# Reshaping a nanobody against a nematode gamma-glutamylcyclotransferase family protein

The starting design is a 118-residue nanobody set against a patch of strands and loops on a gamma-glutamylcyclotransferase family protein from Rhabditida. All structures and outcomes here are computed, and no affinity has been measured.

Target sequence: MENNIYVFVYGTLKKNEPNNHVISDTKTGCHEFISSAKTIPKYTLVVGTKFNIPFCLEIKNKGNQIVGEVYKIDSKKLEVLDELEGYPKFYTRKLIDVICEDGNILKAWIYLLPKYGDEFLKEVSEEMICYSSKGSHGREYVTRSQREERDRNYRLRENPLYYVGLGQDV

Starting nanobody: QVQLVESGGGLVQAGGSLRLSCAASGSIDSDYAMGWYRQAPGKERELVAAIVLKTGDIYYADSVKGRFTISRDNAKNTVYLQMNSLKPEDTAVYYCAAKDLTKGNQYWGQGTQVTVSS

Structure prediction before any mutation:
Amino acid sequence: MENNIYVFVYGTLKKNEPNNHVISDTKTGCHEFISSAKTIPKYTLVVGTKFNIPFCLEIKNKGNQIVGEVYKIDSKKLEVLDELEGYPKFYTRKLIDVICEDGNILKAWIYLLPKYGDEFLKEVSEEMICYSSKGSHGREYVTRSQREERDRNYRLRENPLYYVGLGQDV
Amino acid sequence: QVQLVESGGGLVQAGGSLRLSCAASGSIDSDYAMGWYRQAPGKERELVAAIVLKTGDIYYADSVKGRFTISRDNAKNTVYLQMNSLKPEDTAVYYCAAKDLTKGNQYWGQGTQVTVSS
Repeated sequence: MENNIYVFVYGTLKKNEPNNHVISDTKTGCHEFISSAKTIPKYTLVVGTKFNIPFCLEIKNKGNQIVGEVYKIDSKKLEVLDELEGYPKFYTRKLIDVICEDGNILKAWIYLLPKYGDEFLKEVSEEMICYSSKGSHGREYVTRSQREERDRNYRLRENPLYYVGLGQDV
Repeated sequence: QVQLVESGGGLVQAGGSLRLSCAASGSIDSDYAMGWYRQAPGKERELVAAIVLKTGDIYYADSVKGRFTISRDNAKNTVYLQMNSLKPEDTAVYYCAAKDLTKGNQYWGQGTQVTVSS
């Protein structure tokens, strides 16, 4: 039986977002865009850290069905995404039900931030249903090259929020 | 094999209510979704509401959120669609569907007509 691997992306990996090239790079595995989609389970989607990284959180009795995209990928691409997200040490991933534009329901992997400090929760944006790096939250994503340049003299490594954000270095 | 039988459609004036029922027979286990699609003349079929049986998670299309309620009878393989505050644009054939979320098989009822007069 050939197993299809689907991934649901909600942040910088989406089409026209800063890190889509990680999914679309044919040198690191195969990908196929399937559909815009919405999660059937609910999550709290926020932008956080000084690098303005989008995160989906599981918060009991809170959240929304999140708008994002489903891609079909091979196991090589899944390994690339796991490395990018720091799974399993930083992010967890969960197989969830998502609904596509045509009404089809698929099981797809989603990356979730399982642990965070109180300072993270104080600093995050208002929750949203659909992420854009240049969205109304006003917190444009800071790319990896910008971070390395801007952070040379900043002591982020002593800050738990910084360690939480390093798994998103794309 | 899953067989689905819908009931409860009909003609109703705008602002009125209808309740659709879908009884499922056959092997429906925990990793299924059940729900309702609708198709108006000249339009593509659209998902209206669904419930994931294993988790109880529910989806509604934006066009019906707040007006329609999907529910299930825990003692039976039956799902219901309570349709309140009906509008002429809700006029369609409503199909019950069940999907095996592991294998991908999807089963359909024969449909029931809902007509909302203005």

Residues are numbered sequentially along each chain, not by an antibody scheme. In the nanobody's CDR3, Lys99 hydrogen-bonds to the target's Asn104 and the backbone of Ile105, while Leu101 packs on Ile105. In CDR2, Val52 rests on target Ile40 and Asp97, Tyr59 lies against target Ile99, and the backbone of Ile58 hydrogen-bonds to target Gln65.

From the framework, Tyr37 touches target Gly103 and hydrogen-bonds to its backbone, and Leu47 covers target Ile99 and Gly103. Two salt bridges complete the interface: binder Asp31 with target Lys107, and binder Asp62 with target Lys38.

Each step swaps nanobody residues in the current lead, the best design so far, and is judged against it.

## 1. Ala50→Val

What does Ala50→Val do in CDR2? The swap is predicted to be beneficial and gives a new lead. Alanine only grazes target Ile105, whereas valine packs against it, probably filling a hydrophobic gap. Elsewhere, binder Tyr59 gains contact with target Lys38, and binder Leu47 loses target Gly103.

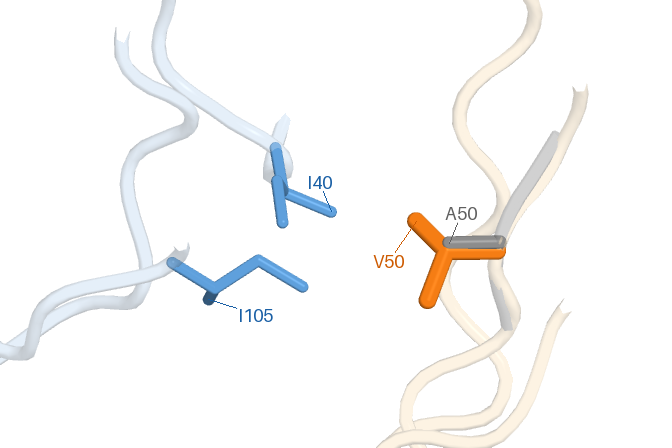
Ala50→Val near target Ile40 and Ile105, with the old side chain gray, the new one orange and target residues blue. Each close-up shows one of several predicted models, with close polar atoms joined by dashes; a bond that most other predictions lack is treated as absent in the text.

## 2. Tyr59→Phe

What happens when Tyr59→Phe removes a hydroxyl in CDR2? The change is predicted to be neutral, so the current lead stays. Phenylalanine keeps the packing on target Lys38 and Ile99 and adds Gln65. The hydroxyl appears dispensable, and the extra contact brings no evident gain.

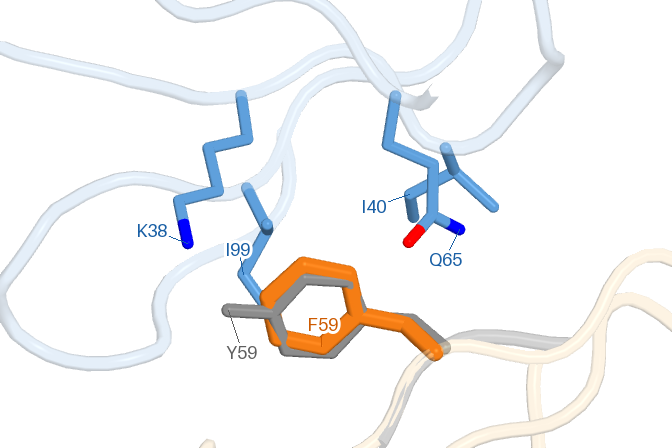
Tyr59→Phe with target Lys38, Ile40, Gln65 and Ile99.

## 3. Asp57→Trp and Lys99→Tyr

How do two aromatics fare, Asp57→Trp in CDR2 and Lys99→Tyr in CDR3? Predicted affinity is far lower, and the nanobody cannot be placed with confidence. Asp57 only brushes target Ile40 and Pro41 in the current lead, while Lys99 makes two hydrogen bonds. Their loss is a plausible cause, but this step cannot separate the swaps.

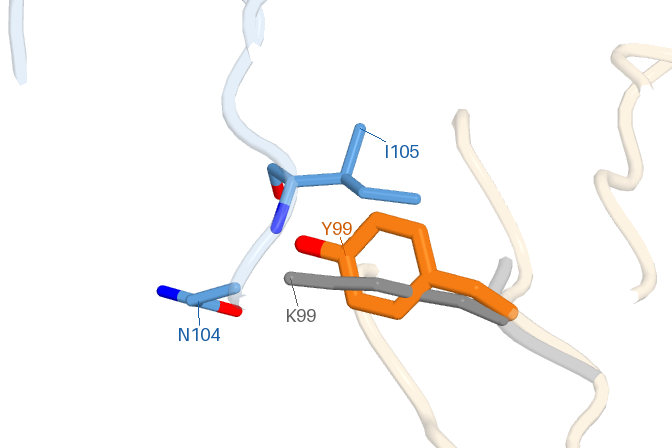
Lys99→Tyr, overlaid on the earlier pose, near target Asn104 and Ile105.

## 4. Lys99→Leu

What about Lys99→Leu alone? It is predicted to be strongly deleterious, with no reliable pose. Leucine could suit the hydrophobic side chain of target Ile105, but it lacks the amino group that lysine offers to target Asn104 and the Ile105 backbone.

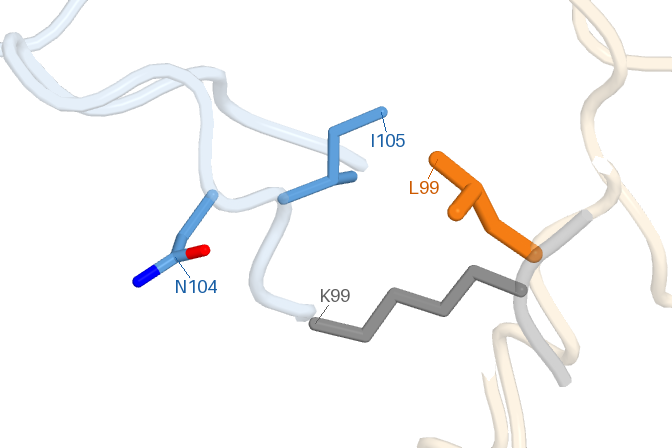
Lys99→Leu beside target Asn104 and Ile105.

## 5. Gln106→Asp

Where does Gln106→Asp, in CDR3, take the design? The variant is expected to be a much weaker binder, and its placement is uncertain. Glutamine has only a glancing contact with target Asn104, so the contacts do not explain the drop. A shorter, negatively charged side chain might disturb the loop.

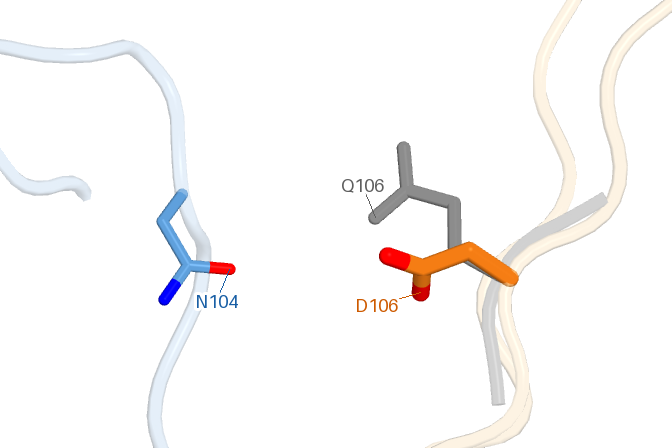
Gln106→Asp, overlaid on the earlier pose, near target Asn104.

## 6. Thr102→Val and Gln106→Asp

And if Thr102→Val accompanies Gln106→Asp? Predicted affinity is again far below that of the current lead, with no dependable pose. Thr102 scarcely reaches target Lys107, and valine replaces its hydroxyl with a methyl. Since Asp106 alone causes a large drop, we learn only that valine does not rescue it.

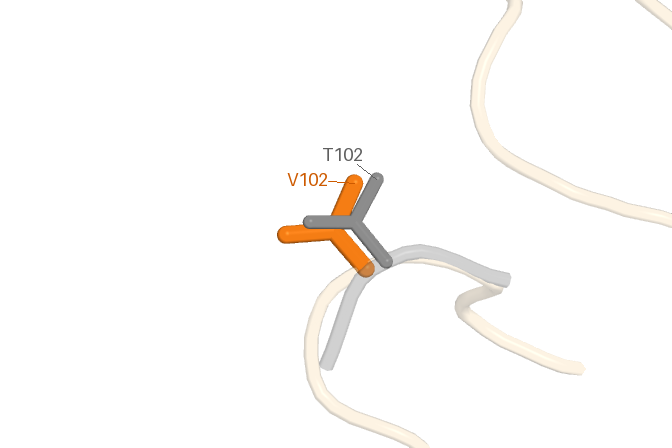
Thr102→Val, overlaid on the earlier pose, with no target residue close enough to draw.

## 7. Lys99→Trp

What does the large ring of Lys99→Trp bring? A much weaker binder is expected, and no convincing pose emerges. Tryptophan can donate a hydrogen bond, but its rigid indole probably cannot reproduce lysine's reach to both target Asn104 and the Ile105 backbone.

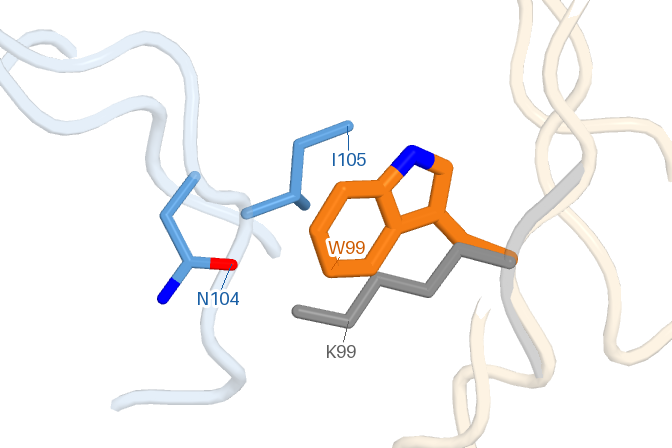
Lys99→Trp, overlaid on the earlier pose, near target Asn104 and Ile105.

## 8. Leu101→Phe

How does CDR3 respond to Leu101→Phe? The swap is predicted to be highly deleterious. Phenylalanine retains the contact with target Ile105 and adds Lys107, but the nanobody shifts its pose. The ring may not fit leucine's space, so touching more residues need not mean fitting better.

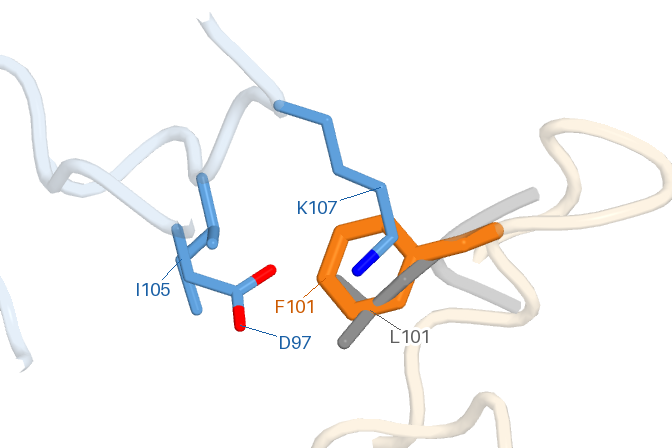
Leu101→Phe with target Asp97, Ile105 and Lys107.

## 9. Lys99→Met

What follows from Lys99→Met, which keeps a long, flexible chain? Predicted affinity falls sharply, and the pose becomes unreliable. Methionine resembles lysine in shape but has no charge and cannot donate its hydrogen bonds. This suggests that the amino tip is what counts at target Asn104 and Ile105.

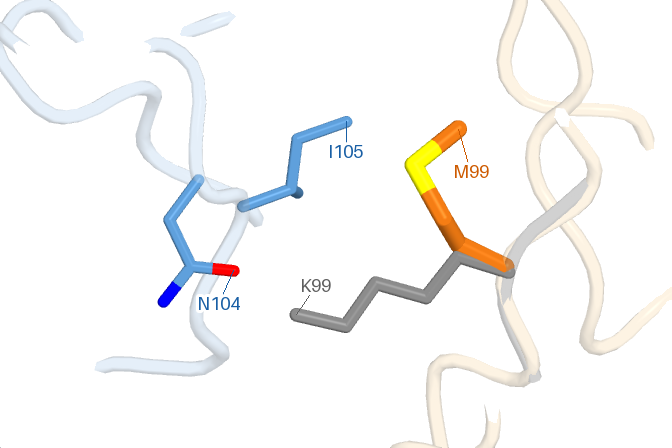
Lys99→Met, overlaid on the earlier pose, near target Asn104 and Ile105.

## 10. Val52→Ala

What comes of Val52→Ala in CDR2? This design is expected to bind much more weakly. Valine packs on target Ile40 in the current lead, whereas alanine loses that contact and merely skims target Asp97. Binder Asp57 now leans on target Pro41, apparently without making up for the lost hydrophobic packing.

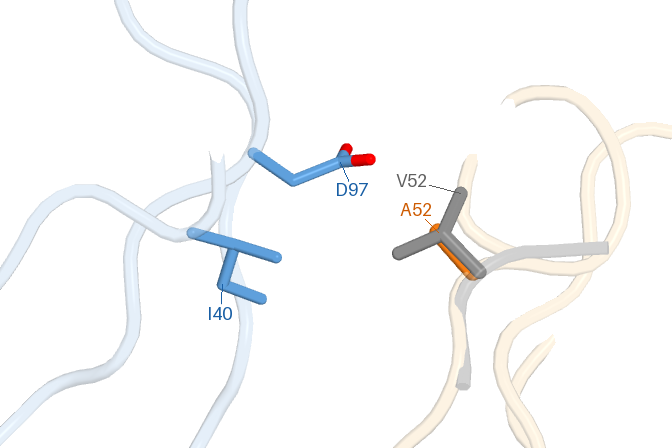
Val52→Ala near target Ile40 and Asp97.

## 11. Lys99→Met and Leu101→Ala

What if Lys99→Met is paired with Leu101→Ala? The pair is predicted to be severely deleterious, leaving no trustworthy pose. It removes both lysine's hydrogen-bonding tip and the leucine side chain that packs on target Ile105. Met99 alone is already very costly, so alanine's share is unknown.

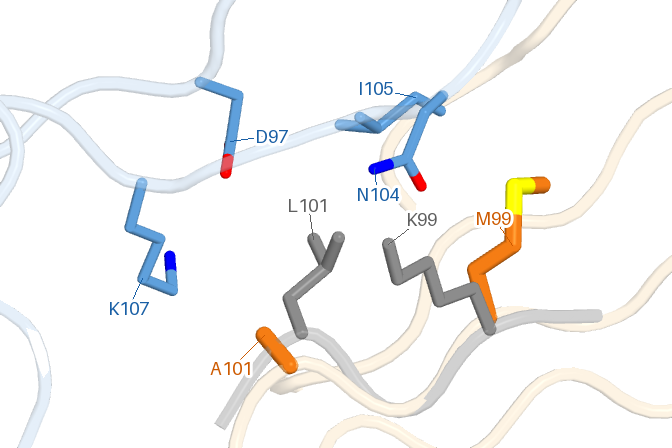
Leu101→Ala and Lys99→Met, overlaid on the earlier pose, with target Asp97, Asn104, Ile105 and Lys107.

## 12. Leu101→Pro

How does the design take Leu101→Pro? Its predicted affinity is much lower. Proline packs on target Lys107 instead of Ile105, and the salt bridge from binder Asp31 to Lys107 disappears. By constraining the backbone, proline may reshape the loop as well as giving up leucine's contact.

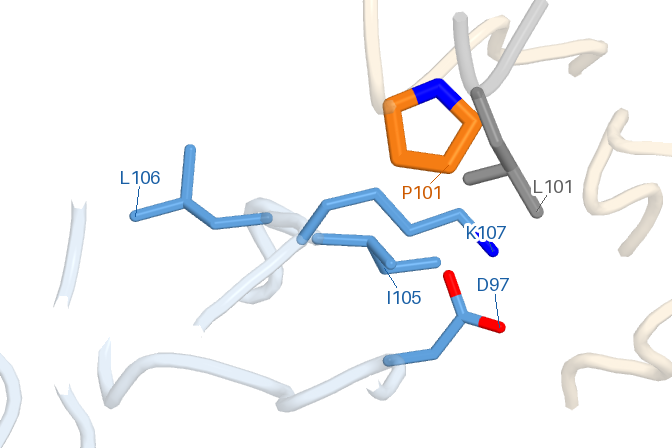
Leu101→Pro with target Asp97, Ile105, Leu106 and Lys107.

## 13. Val52→Ile

What does one extra carbon do in Val52→Ile? The variant is expected to be a stronger binder and becomes the current lead. Isoleucine holds on to target Ile40 and also packs on Asp97, a contact valine makes in the starting design but not in the outgoing lead. Together with the alanine result, this suggests that the site rewards fuller aliphatic packing.

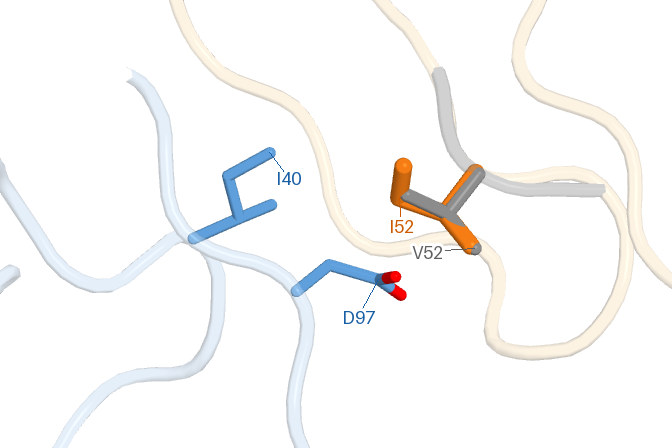
Val52→Ile near target Ile40 and Asp97.

## 14. Leu101→Ile

Where does Leu101→Ile, a move of the side chain's branch, leave us? Predicted affinity is about the same, and the swap is not kept. Isoleucine still packs on target Ile105 and adds Leu106 and Lys107. Unlike phenylalanine or proline, it matches leucine's size and character, which may be why it is tolerated.

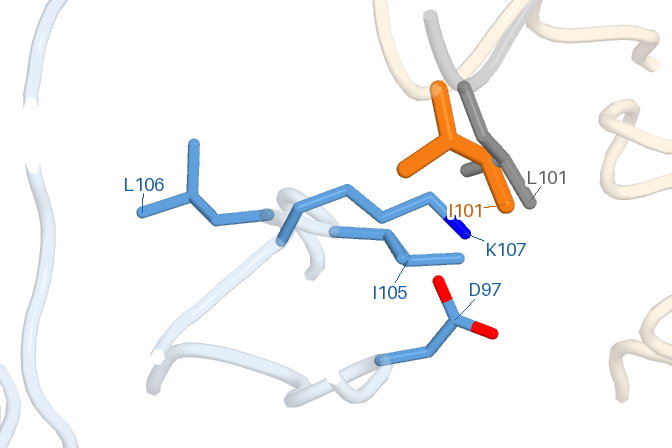
Leu101→Ile with target Asp97, Ile105, Leu106 and Lys107.

## 15. Tyr59→Phe and Gly104→Gln

What happens when Tyr59→Phe comes with Gly104→Gln in CDR3? Predicted affinity is higher, and both swaps enter the current lead. Phe59 again adds target Gln65 to its contacts with Lys38 and Ile99. Binder Gly104 has no consistent target contact, while glutamine lightly touches target Asn104, Ile105, Leu106 and Lys107. Phe59 alone is predicted to be neutral in an earlier lead, which hints at a role for glutamine, but glutamine is never tested alone.

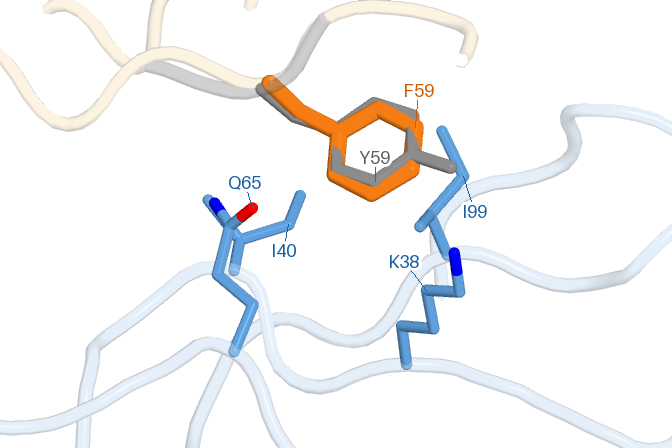
Tyr59→Phe among target Lys38, Ile40, Gln65 and Ile99.

## 16. Ala33→Trp and Phe59→Tyr

How does Ala33→Trp in CDR1 combine with Phe59→Tyr? Together they are predicted to be strongly deleterious, and neither is kept. Tryptophan packs on target Ile105, which alanine hardly reaches, and binder Leu101 gains target Lys107. Tyr59, however, keeps only target Ile99, losing Lys38 and Gln65. Since tyrosine serves well in earlier leads, crowding by tryptophan is a reasonable but unproven explanation.

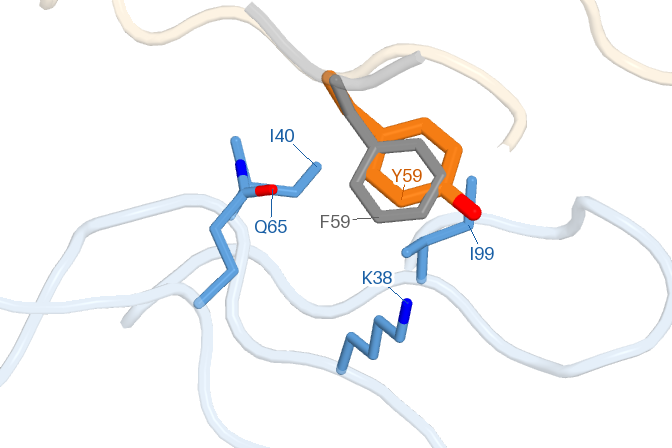
Phe59→Tyr with target Lys38, Ile40, Gln65 and Ile99.

## What this target wants

The best design comes from step 15 and carries Ala50→Val, Val52→Ile, Tyr59→Phe and Gly104→Gln. It has a confidently modelled interface and is expected to be a far stronger binder than the starting nanobody.

Final nanobody: QVQLVESGGGLVQAGGSLRLSCAASGSIDSDYAMGWYRQAPGKERELVAVIILKTGDIFYADSVKGRFTISRDNAKNTVYLQMNSLKPEDTAVYYCAAKDLTKQNQYWGQGTQVTVSS

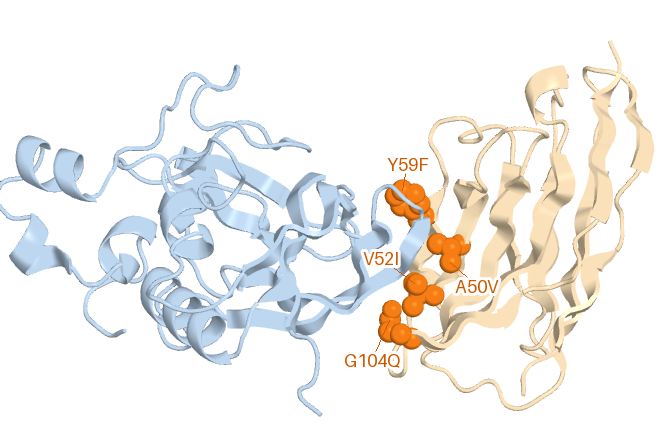
The final complex, with the target pale blue, the binder pale orange and side chains that differ from the start as orange spheres.

The predictions favor lysine at binder position 99, hydrogen-bonded to target Asn104 and the Ile105 backbone. Around it they favor modest aliphatic side chains: valine at 50 and leucine or isoleucine at 101 against target Ile105, and isoleucine at 52 against target Ile40 and Asp97. Position 59 accepts either aromatic tried over target Ile99, with the best result coming from phenylalanine paired with binder Gln104.

The binder's Asp31 and Asp62 salt bridges, its Tyr37 and Ile58 hydrogen bonds and its Leu47 packing all persist in the best design, though none of these residues is swapped to test its worth.

The predictions argue against hydrophobic or aromatic replacements for Lys99, alanine at 52, phenylalanine or proline at 101, aspartate at 106, and Trp33 paired with Tyr59. Overall, they favor small additions to the packing that leave the polar contacts in place.